A tyrosine on one strand of the molybdopterin synthase catalytic subunit lay at the center of the site studied here, with side chains from a nanobody's framework and all its CDR loops gathered around the ring. Every structure and outcome below was computed, and none was measured.

Target sequence: MANFLSITREPLDVAAITNSIFHEDCGAVSLFVGTTRKSFDGKMVHSLEYEAYETMALKELKKICDSVRSNWKDVVNIAIHHRLGLVAPKEASVVIAISSPHREDAFKAVSYSIEHLKKSVPIWKKELYSDGDSSWKENKECQWMNMRQRQLYFPKNSDM

Starting nanobody: EVQLVESGGGLVQPGRSLTLSCAASGFTVSNAVMGWYRQAPGKQRELVAAIFRETTIYADSVKGRFTISRDNAKNSIYLQMNSLRPEDTALYYCARHLLAGERGSDTVWGQGTQVTVSS

The two are predicted to dock like this:
């Protein structure tokens, strides 16, 4: 029984992550892949940018795994991978894969994991919008882009 | 609506202590990822300490000297700074980050409080 936890700036390899948690005693793997949508609240989304305090986030991910194993004793392998940085439409920001002898526990464990990840893991995001208006790119000054030394969308006097 | 107000900065001699305060309004600090950051002249803003639930983290340069804490009743976070060094001279900012599952995505920053450690 192993946990495979990762906070990474590299693209998530869903197939490799899924393969990492197969087990000979398991008849089921359940998978959740969170992706960036093209449209959100009527706006065209260029990308989402995710950031975290990695050590703090990993500690909270470990707690999720402990809770999953407490609730579903037969769960074998748990993988939770979250991407940081820019995540464009159709790209994965999070992959959760869980192996279990039986499918019901695999489904329930993955559902539990994503709900608690969203509520309890200190990963934050910023939505970057790109549709149609140059003032939008200067408008809503994105403070976390400055923190990440990203200056491409903020000419010197465009902080709003 | 959402605001962070830092206080407690000042001029101190090396080796002395200061406590910074950050009062929050418009949200509950117990449910947020809160951090202290600092920016020295000519340098980038850097993380000093952060708190979320029972977990704290610190920059290597301040471990063992600085302590972040939270008072939920006062909706505030604090930074206890001991054994201050001239290198700790900076404008100190409080920040709140939203979790990825929440609507809205902007980190909120305070105006900052100046700490000057003169040798």
């Amino acid at each position: 029984m192993a946990n495979f936890l990762s906070i990474t700036r590299e693209p998530l390899d869903v197939a490799a992550i899924t393969n990492s948690i197969f087990h000979e005693d398991c008849g089921a793997v359940s998978l959740f892949v969170g992706t960036t949508r093209k449209s959100f609240d009527g706006k065209m989304v260029h990308s989402l940018e995710y950031e975290a305090y990695e050590t703090m986030a990993l500690k909270e991910l470990k707690k999720i795994c402990d809770s999953v194993r407490s609730n579903w004793k037969d769960v074998v392998n748990i993988a939770i991978h979250h991407r940081l940085g820019l995540v464009a439409p159709k790209e994965a920001s999070v992959v959760i894969a869980i192996s279990s002898p039986h499918r019901e526990d695999a489904f329930k464990a993955v559902s539990y994991s994503i709900e608690h990840l969203k509520k309890s893991v200190p990963i934050w995001k910023k939505e970057l919008y790109s549709d149609g208006d140059s003032s939008w790119k200067e408008n809503k000054e994105c403070q976390w882009m400055n923190m990440r030394q990203r200056q491409l969308y903020f000419p010197k006097n465009s902080d709003m | 609506e959402v605001q962070l107000v830092e206080s407690g900065g000042g001029l101190v001699q090396p080796g002395r202590s200061l406590t910074l305060s950050c009062a929050a309004s418009g949200f509950t600090v117990s449910n947020a990822v809160m951090g202290w950051y600092r920016q020295a002249p000519g340098k980038q803003r850097e993380l000093v300490a952060a708190i979320f639930r029972e977990t704290t983290i610190y920059a290597d340069s301040v471990k063992g000297r600085f302590t972040i804490s939270r008072d939920n009743a006062k909706n505030s976070i604090y930074l206890q700074m001991n054994s201050l060094r001239p290198e700790d001279t900076a404008l100190y900012y409080c920040a709140r980050h939203l979790l990825a599952g929440e609507r809205g995505s902007d980190t909120v920053w305070g105006q900052g409080t100046q700490v000057t450690v003169s040798s």

Residues are numbered sequentially along each chain, not by an antibody scheme. The central tyrosine was the target's Tyr53. Beyond it, the binder's CDR2 met a target helix bearing Met56, Lys59, Glu60 and Lys63, while CDR3 lay against the target strand from Ile123 to Lys126. Each step made one mutation in the binder and was compared with the baseline, the highest-ranked design up to that point.

## Step 1: Thr55Glu

The binder's Thr55, in CDR2, rested against the target's Met56 and Lys59. With glutamate in its place, the design ranked higher and became the baseline. Glu55 kept the Met56 contact and formed a salt bridge with Lys59, which probably helped. Next door, the binder's Glu54 lost both its bridge to target Lys63 and its repulsive approach to target Glu60.

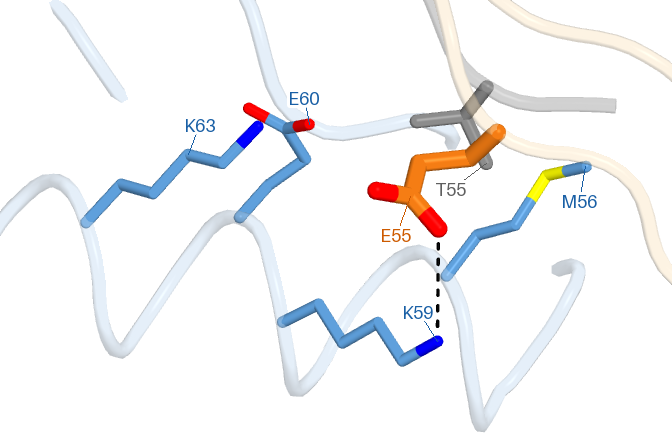
Thr55Glu, with the old side chain in gray, the new one in orange, and the target's Met56, Lys59, Glu60 and Lys63 in blue. Only one of the repeated predictions is pictured each time, with dashes for its possible hydrogen bonds; the discussion ignores those that don't recur across predictions.

## Step 2: Tyr58Val

Valine replaced CDR2's Tyr58, which had no consistent contact with the target. The variant scored about level with the baseline and was not kept. Valine made no lasting contact either, suggesting that this side chain contributed little to the interface.

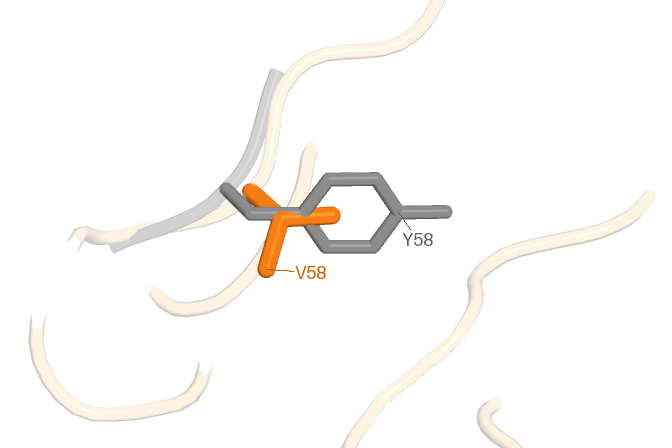
Tyr58Val, with the old binder overlaid on the new pose and no target residue near enough to draw.

## Step 3: Glu55Ser

The binder's Glu55, touching target Met56 and paired with Lys59, was shortened to serine. The ranking was essentially unchanged, and glutamate stayed. In a shifted pose, serine still touched Met56 and hydrogen-bonded to Lys59. A polar bond to that lysine, which threonine had lacked, may matter more than a full negative charge.

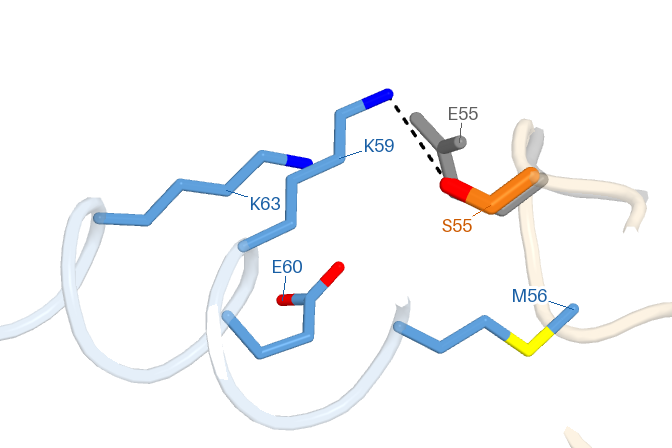
Glu55Ser beside the target's Met56, Lys59, Glu60 and Lys63.

## Step 4: His97Gln

His97, in CDR3, lay against the target's Tyr53 and Trp124 and hydrogen-bonded to both. Changing it to glutamine put the design far below the baseline. No reliable pose emerged, so the new contacts were unknown. Glutamine can mimic some of histidine's hydrogen bonding, but the flat ring may have been needed too.

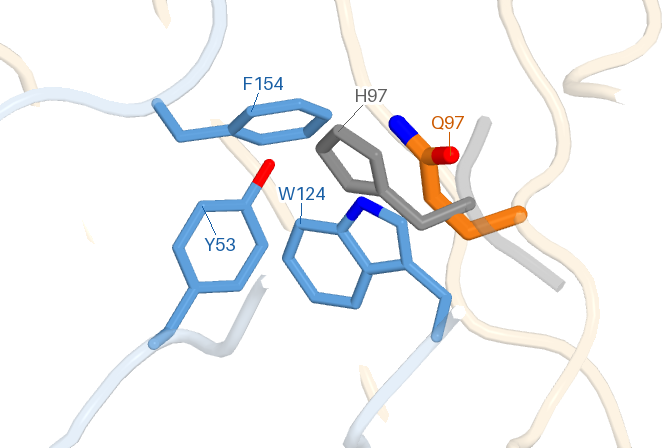
His97Gln with the target's Tyr53, Trp124 and Phe154.

## Step 5: Ile51Glu

CDR2's Ile51, which only grazed the target's Met56, became glutamate. The calculation disfavored this mutation. Glutamate was just as marginal a neighbor of Met56, so the contacts did not explain the result. This position usually faces into a nanobody's core, where a charge could unsettle the loop.

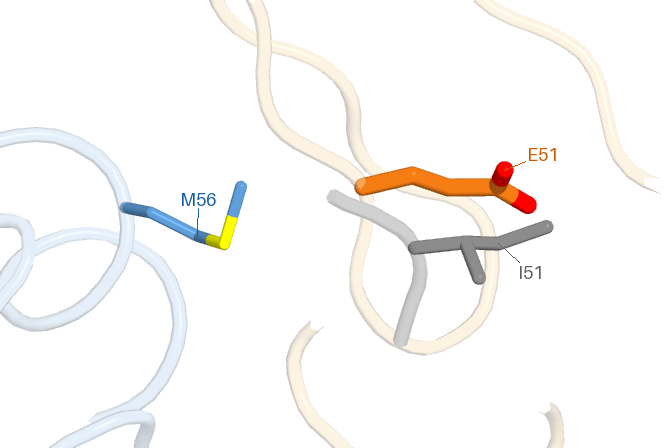
Ile51Glu near the target's Met56.

## Step 6: His97Arg

Arginine was tried in place of the binder's His97, the partner of target Tyr53 and Trp124. It ranked far lower, and the complex could not be modelled with confidence. Arginine offers hydrogen-bond donors, but its length and charge were probably ill suited to the space beside those rings.

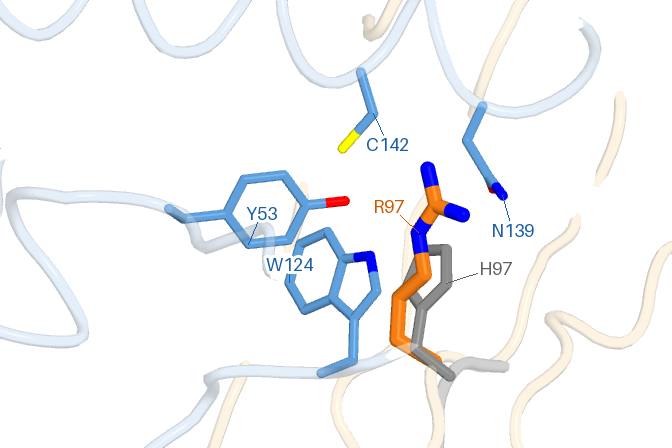
His97Arg with the target's Tyr53, Trp124, Asn139 and Cys142, the old binder overlaid on the new pose.

## Step 7: Gly101Gln

Gly101 in CDR3 shared a main-chain hydrogen bond with the target's Lys118. The glutamine variant scored below the baseline. Its side chain leaned on target Lys118 and Lys119, but the binder moved, the main-chain bond disappeared, and the binder's Arg53 left target Ser120. Having no side chain may have let glycine bring the backbones together.

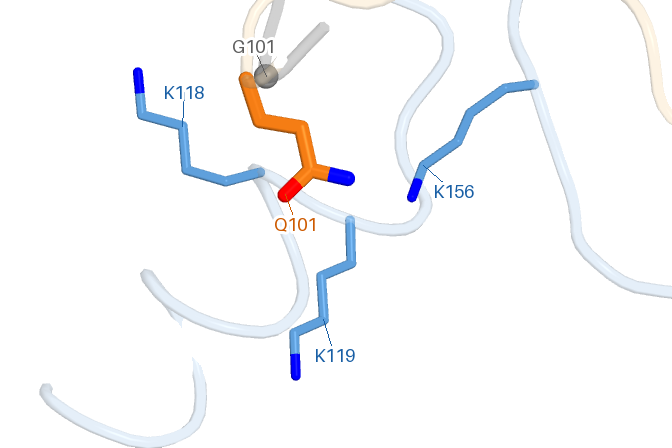
Gly101Gln alongside the target's Lys118, Lys119 and Lys156.

## Step 8: Leu99Tyr

Tyrosine replaced CDR3's Leu99, which sat against the target's Lys119 and Pro122. This design ranked lower. In an altered pose, the tyrosine reached target Leu117, Lys118 and Ile123 and hydrogen-bonded to His82. Meanwhile the binder's Tyr37 lost its packing against target Tyr53, and its Arg53 parted from target Ser120. Accommodating the larger ring apparently cost more than the new contacts returned.

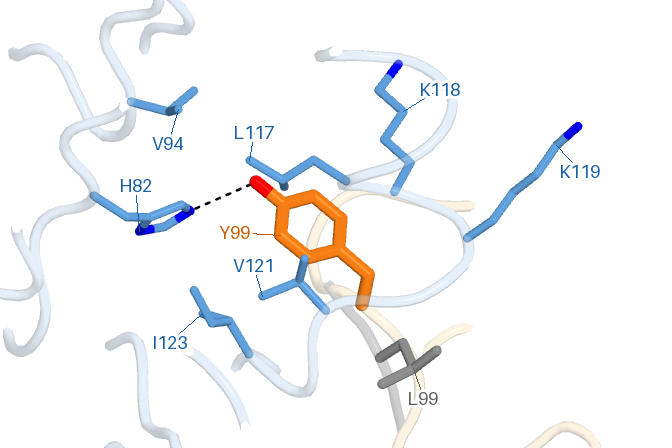
Leu99Tyr among target residues including His82, Leu117, Lys118, Lys119 and Ile123.

## Step 9: His97Val

The binder's His97, bonded to target Tyr53 and Trp124, was changed to valine. The calculation strongly disfavored it and gave no trustworthy placement. A short hydrocarbon side chain cannot supply either hydrogen bond, which probably contributed.

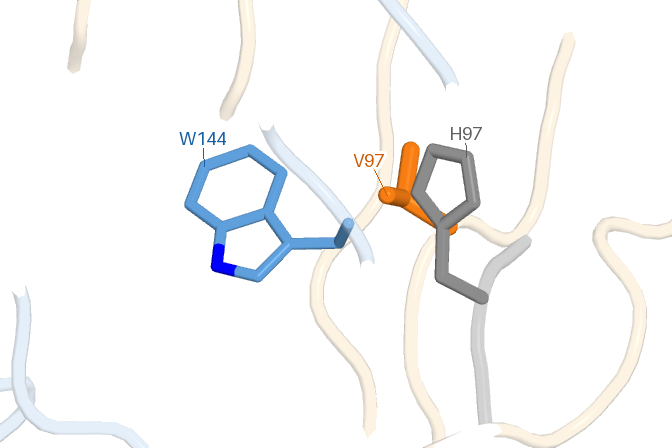
His97Val with the target's Trp144, the old binder superimposed on the new pose.

## Step 10: Phe52Tyr

CDR2's Phe52 nestled among the target's Met56, Glu60, Ser120 and Pro122. Tyrosine here scored above the baseline and was carried forward with Glu55. The ring kept the same neighbors and gained a hydrogen bond to the backbone of Ser120, although the binder's Arg53 lost its own bond to that serine. Packing also appeared between binder Glu55 and target Lys59, and between binder Leu99 and Ser120. The likely benefit was a polar anchor added without sacrificing the ring's fit.

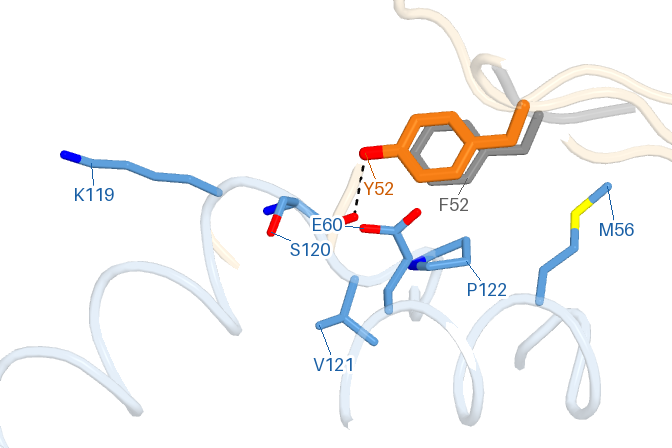
Phe52Tyr amid target residues including Met56, Glu60, Ser120 and Pro122.

## Step 11: His97Met

On the new baseline, the binder's His97 still engaged target Tyr53 and Trp124, and methionine was substituted for it. The design scored far lower, with no dependable pose. Methionine often packs well against aromatic rings, so flexible hydrophobic bulk seemed insufficient here.

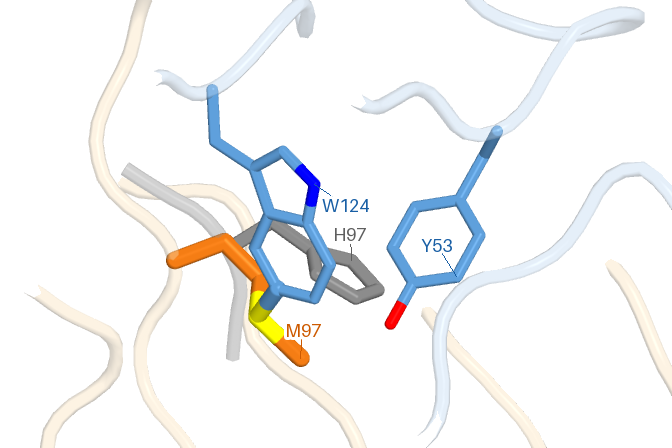
His97Met next to the target's Tyr53 and Trp124.

## Step 12: Tyr52Trp

Tryptophan replaced the binder's Tyr52, which touched target Met56, Glu60, Ser120 and Pro122 and bonded to the Ser120 backbone. The variant ranked lower. Tryptophan reproduced those contacts, but the binder shifted. Despite some gains elsewhere, its Val33 left target Trp124, its Glu55 packed less against target Lys59, and its Gly101 lost the bond to target Lys118. The bigger ring probably fitted only by displacing other parts of the interface.

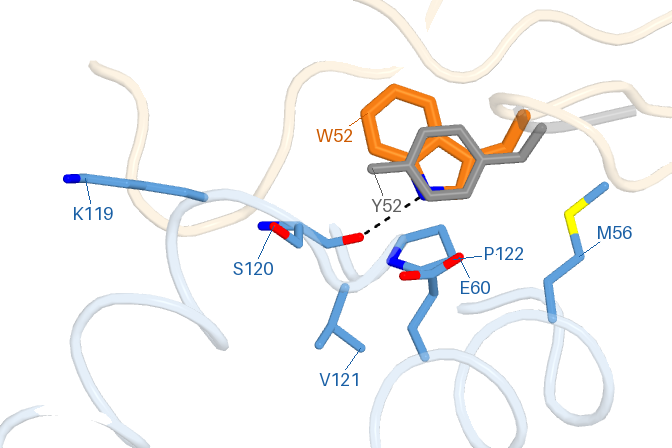
Tyr52Trp with target residues including Met56, Glu60, Ser120 and Pro122.

## Step 13: Arg53Glu

The binder's Arg53, in CDR2, formed a salt bridge with the target's Glu60. Reversing its charge with glutamate left the design far below the baseline. The acidic side chains now lay close together, the pose changed, and binder Val33 came away from target Trp124. Turning attraction into repulsion was the likely cause.

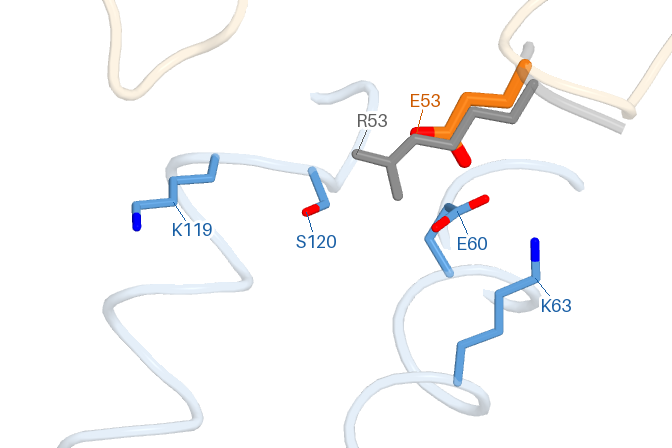
Arg53Glu with the target's Glu60, Lys63, Lys119 and Ser120.

## Step 14: His97Gln

Glutamine again replaced the binder's His97 against target Tyr53 and Trp124, now in the Phe52Tyr/Thr55Glu background. It ranked far lower. This time there was an interpretable, though shifted, pose, in which glutamine touched both rings but hydrogen-bonded to neither. Binder Val33 also lost Trp124, while binder Glu54 regained its bridge to target Lys63. Histidine's rigid ring may hold its nitrogens in a bonding geometry that glutamine did not match.

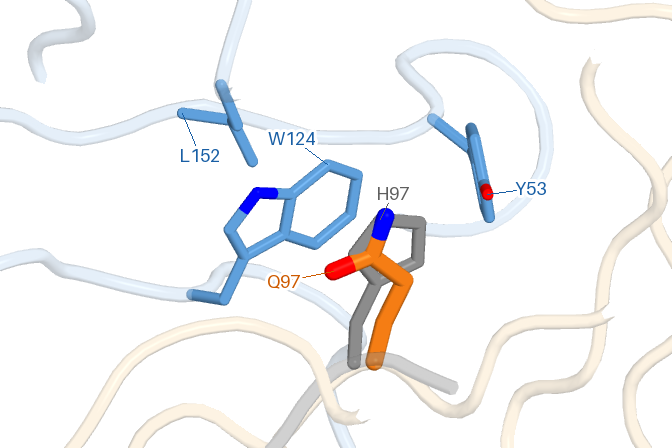
His97Gln with the target's Tyr53, Trp124 and Leu152.

## Step 15: His97Trp

Tryptophan took the place of the binder's His97 beside target Tyr53 and Trp124. It was heavily disfavored by the calculation, and the binder's position was uncertain. Although tryptophan has both a ring and a donor, it may have been too large, and it lacks histidine's acceptor nitrogen.

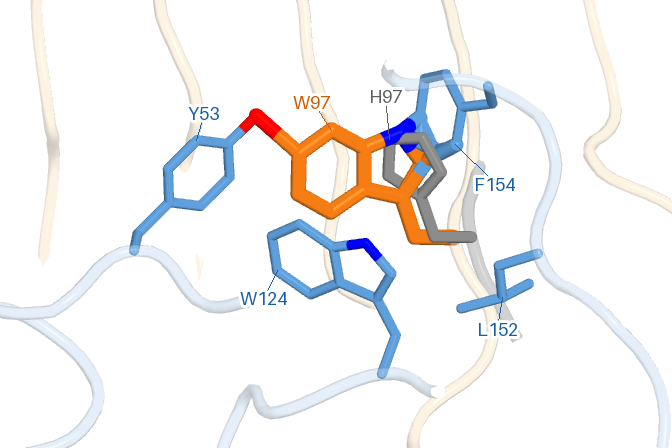
His97Trp with the target's Tyr53, Trp124, Leu152 and Phe154, the old binder overlaid on the new pose.

## Step 16: His97Phe

The binder's His97, with its bonds to target Tyr53 and Trp124, was exchanged for phenylalanine. This variant scored far below the baseline and yielded no credible pose. Phenylalanine is nearer to histidine in size but has no polar ring atoms, suggesting that aromatic character alone was not enough.

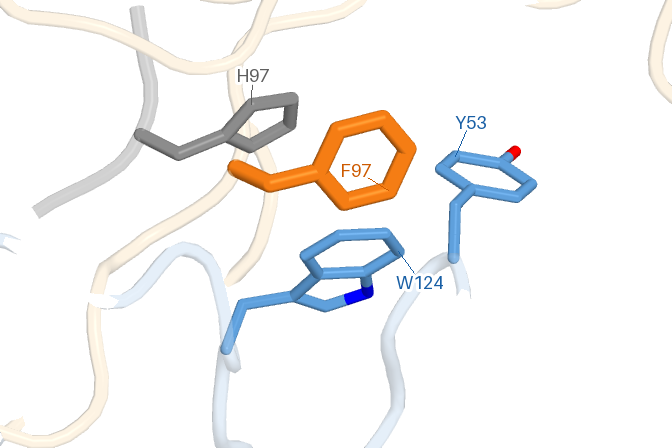
His97Phe beside the target's Tyr53 and Trp124.

## Step 17: His97Ile

Isoleucine was placed where the binder's His97 met target Tyr53 and Trp124. The design ranked far lower, and histidine stayed. The model was too uncertain to show contacts, but isoleucine, like valine, has neither the flat shape nor the polar atoms that seemed to matter here.

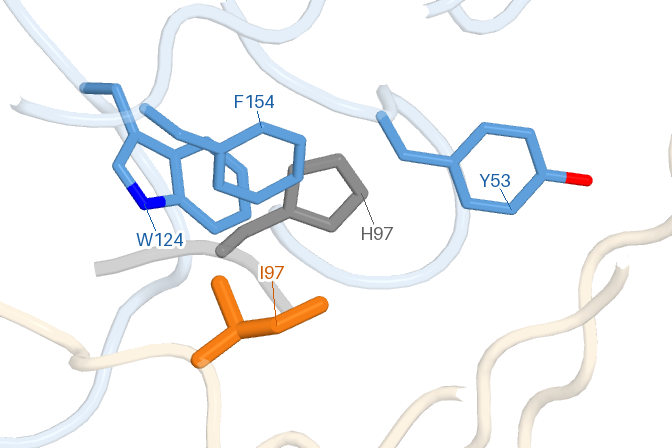
His97Ile near the target's Tyr53, Trp124 and Phe154.

## Step 18: Ala100Glu

CDR3's Ala100 made backbone hydrogen bonds with the target's Ile123 and Lys125. The calculation favored glutamate here, and the mutation joined the baseline. As the pose adjusted, those bonds were lost, along with the contact between binder Leu99 and target Pro122. In exchange, Glu100 lay against target Tyr50, His82, Lys118 and Ile123 and hydrogen-bonded to His82. Its length and polar tip probably let it use a patch that alanine was too short to fill.

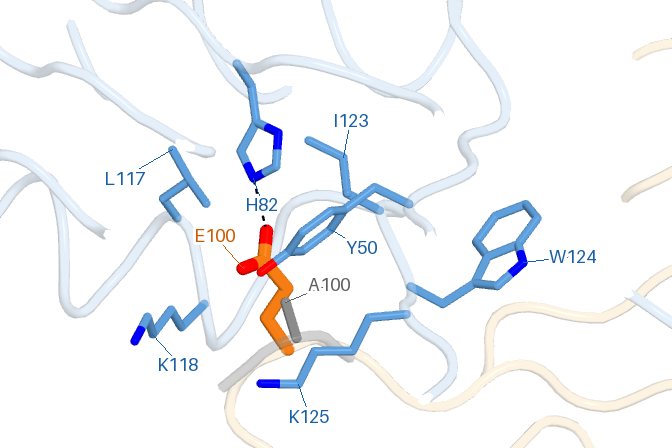
Ala100Glu among target residues including Tyr50, His82, Lys118, Ile123 and Lys125.

## The resulting design

The best design overall was Phe52Tyr/Thr55Glu/Ala100Glu. It ranked far higher than the start, and its interface was predicted with moderate confidence.

Final nanobody: EVQLVESGGGLVQPGRSLTLSCAASGFTVSNAVMGWYRQAPGKQRELVAAIYREETIYADSVKGRFTISRDNAKNSIYLQMNSLRPEDTALYYCARHLLEGERGSDTVWGQGTQVTVSS

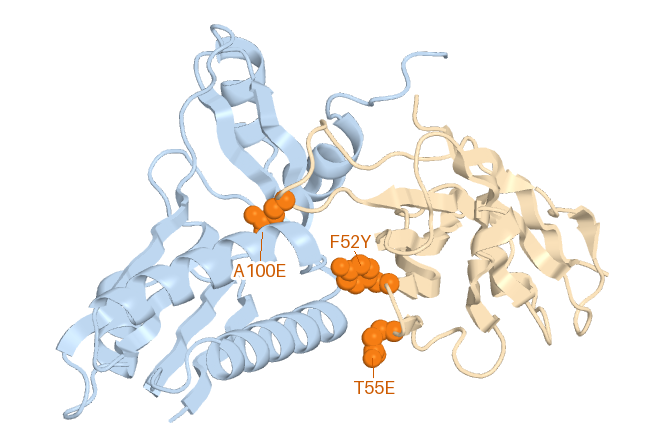
The whole final complex, with the target in pale blue, the binder in pale orange, and side chains that differ from the start as orange spheres.

## What this target wants from a binder

Above all, the predictions favored histidine at binder position 97, where it both packed against and hydrogen-bonded to the target's Tyr53 and Trp124. Every replacement tried, whether polar, charged, aliphatic or aromatic, ranked far lower. The binder's Val33, Tyr37, Leu47, Ala50 and Ile57 completed the enclosure of Tyr53, though none was varied.

Along the target helix, the predictions favored matching polarity: arginine at binder position 53 opposite target Glu60, and glutamate or serine at 55 to bond with target Lys59. At binder position 52, tyrosine did best, covering target Met56 and Pro122 while reaching the Ser120 backbone. In CDR3, glutamate was preferred at 100, where it met target His82, with leucine at 99 and glycine at 101 on either side.

The changes to avoid, by these predictions, were replacing the binder's His97, putting an acid at its position 53 or 51, and adding bulk through tryptophan at 52, tyrosine at 99 or glutamine at 101. Those larger side chains made plausible contacts of their own, but each moved the binder and cost contacts elsewhere, so a mutation is best judged across the whole interface.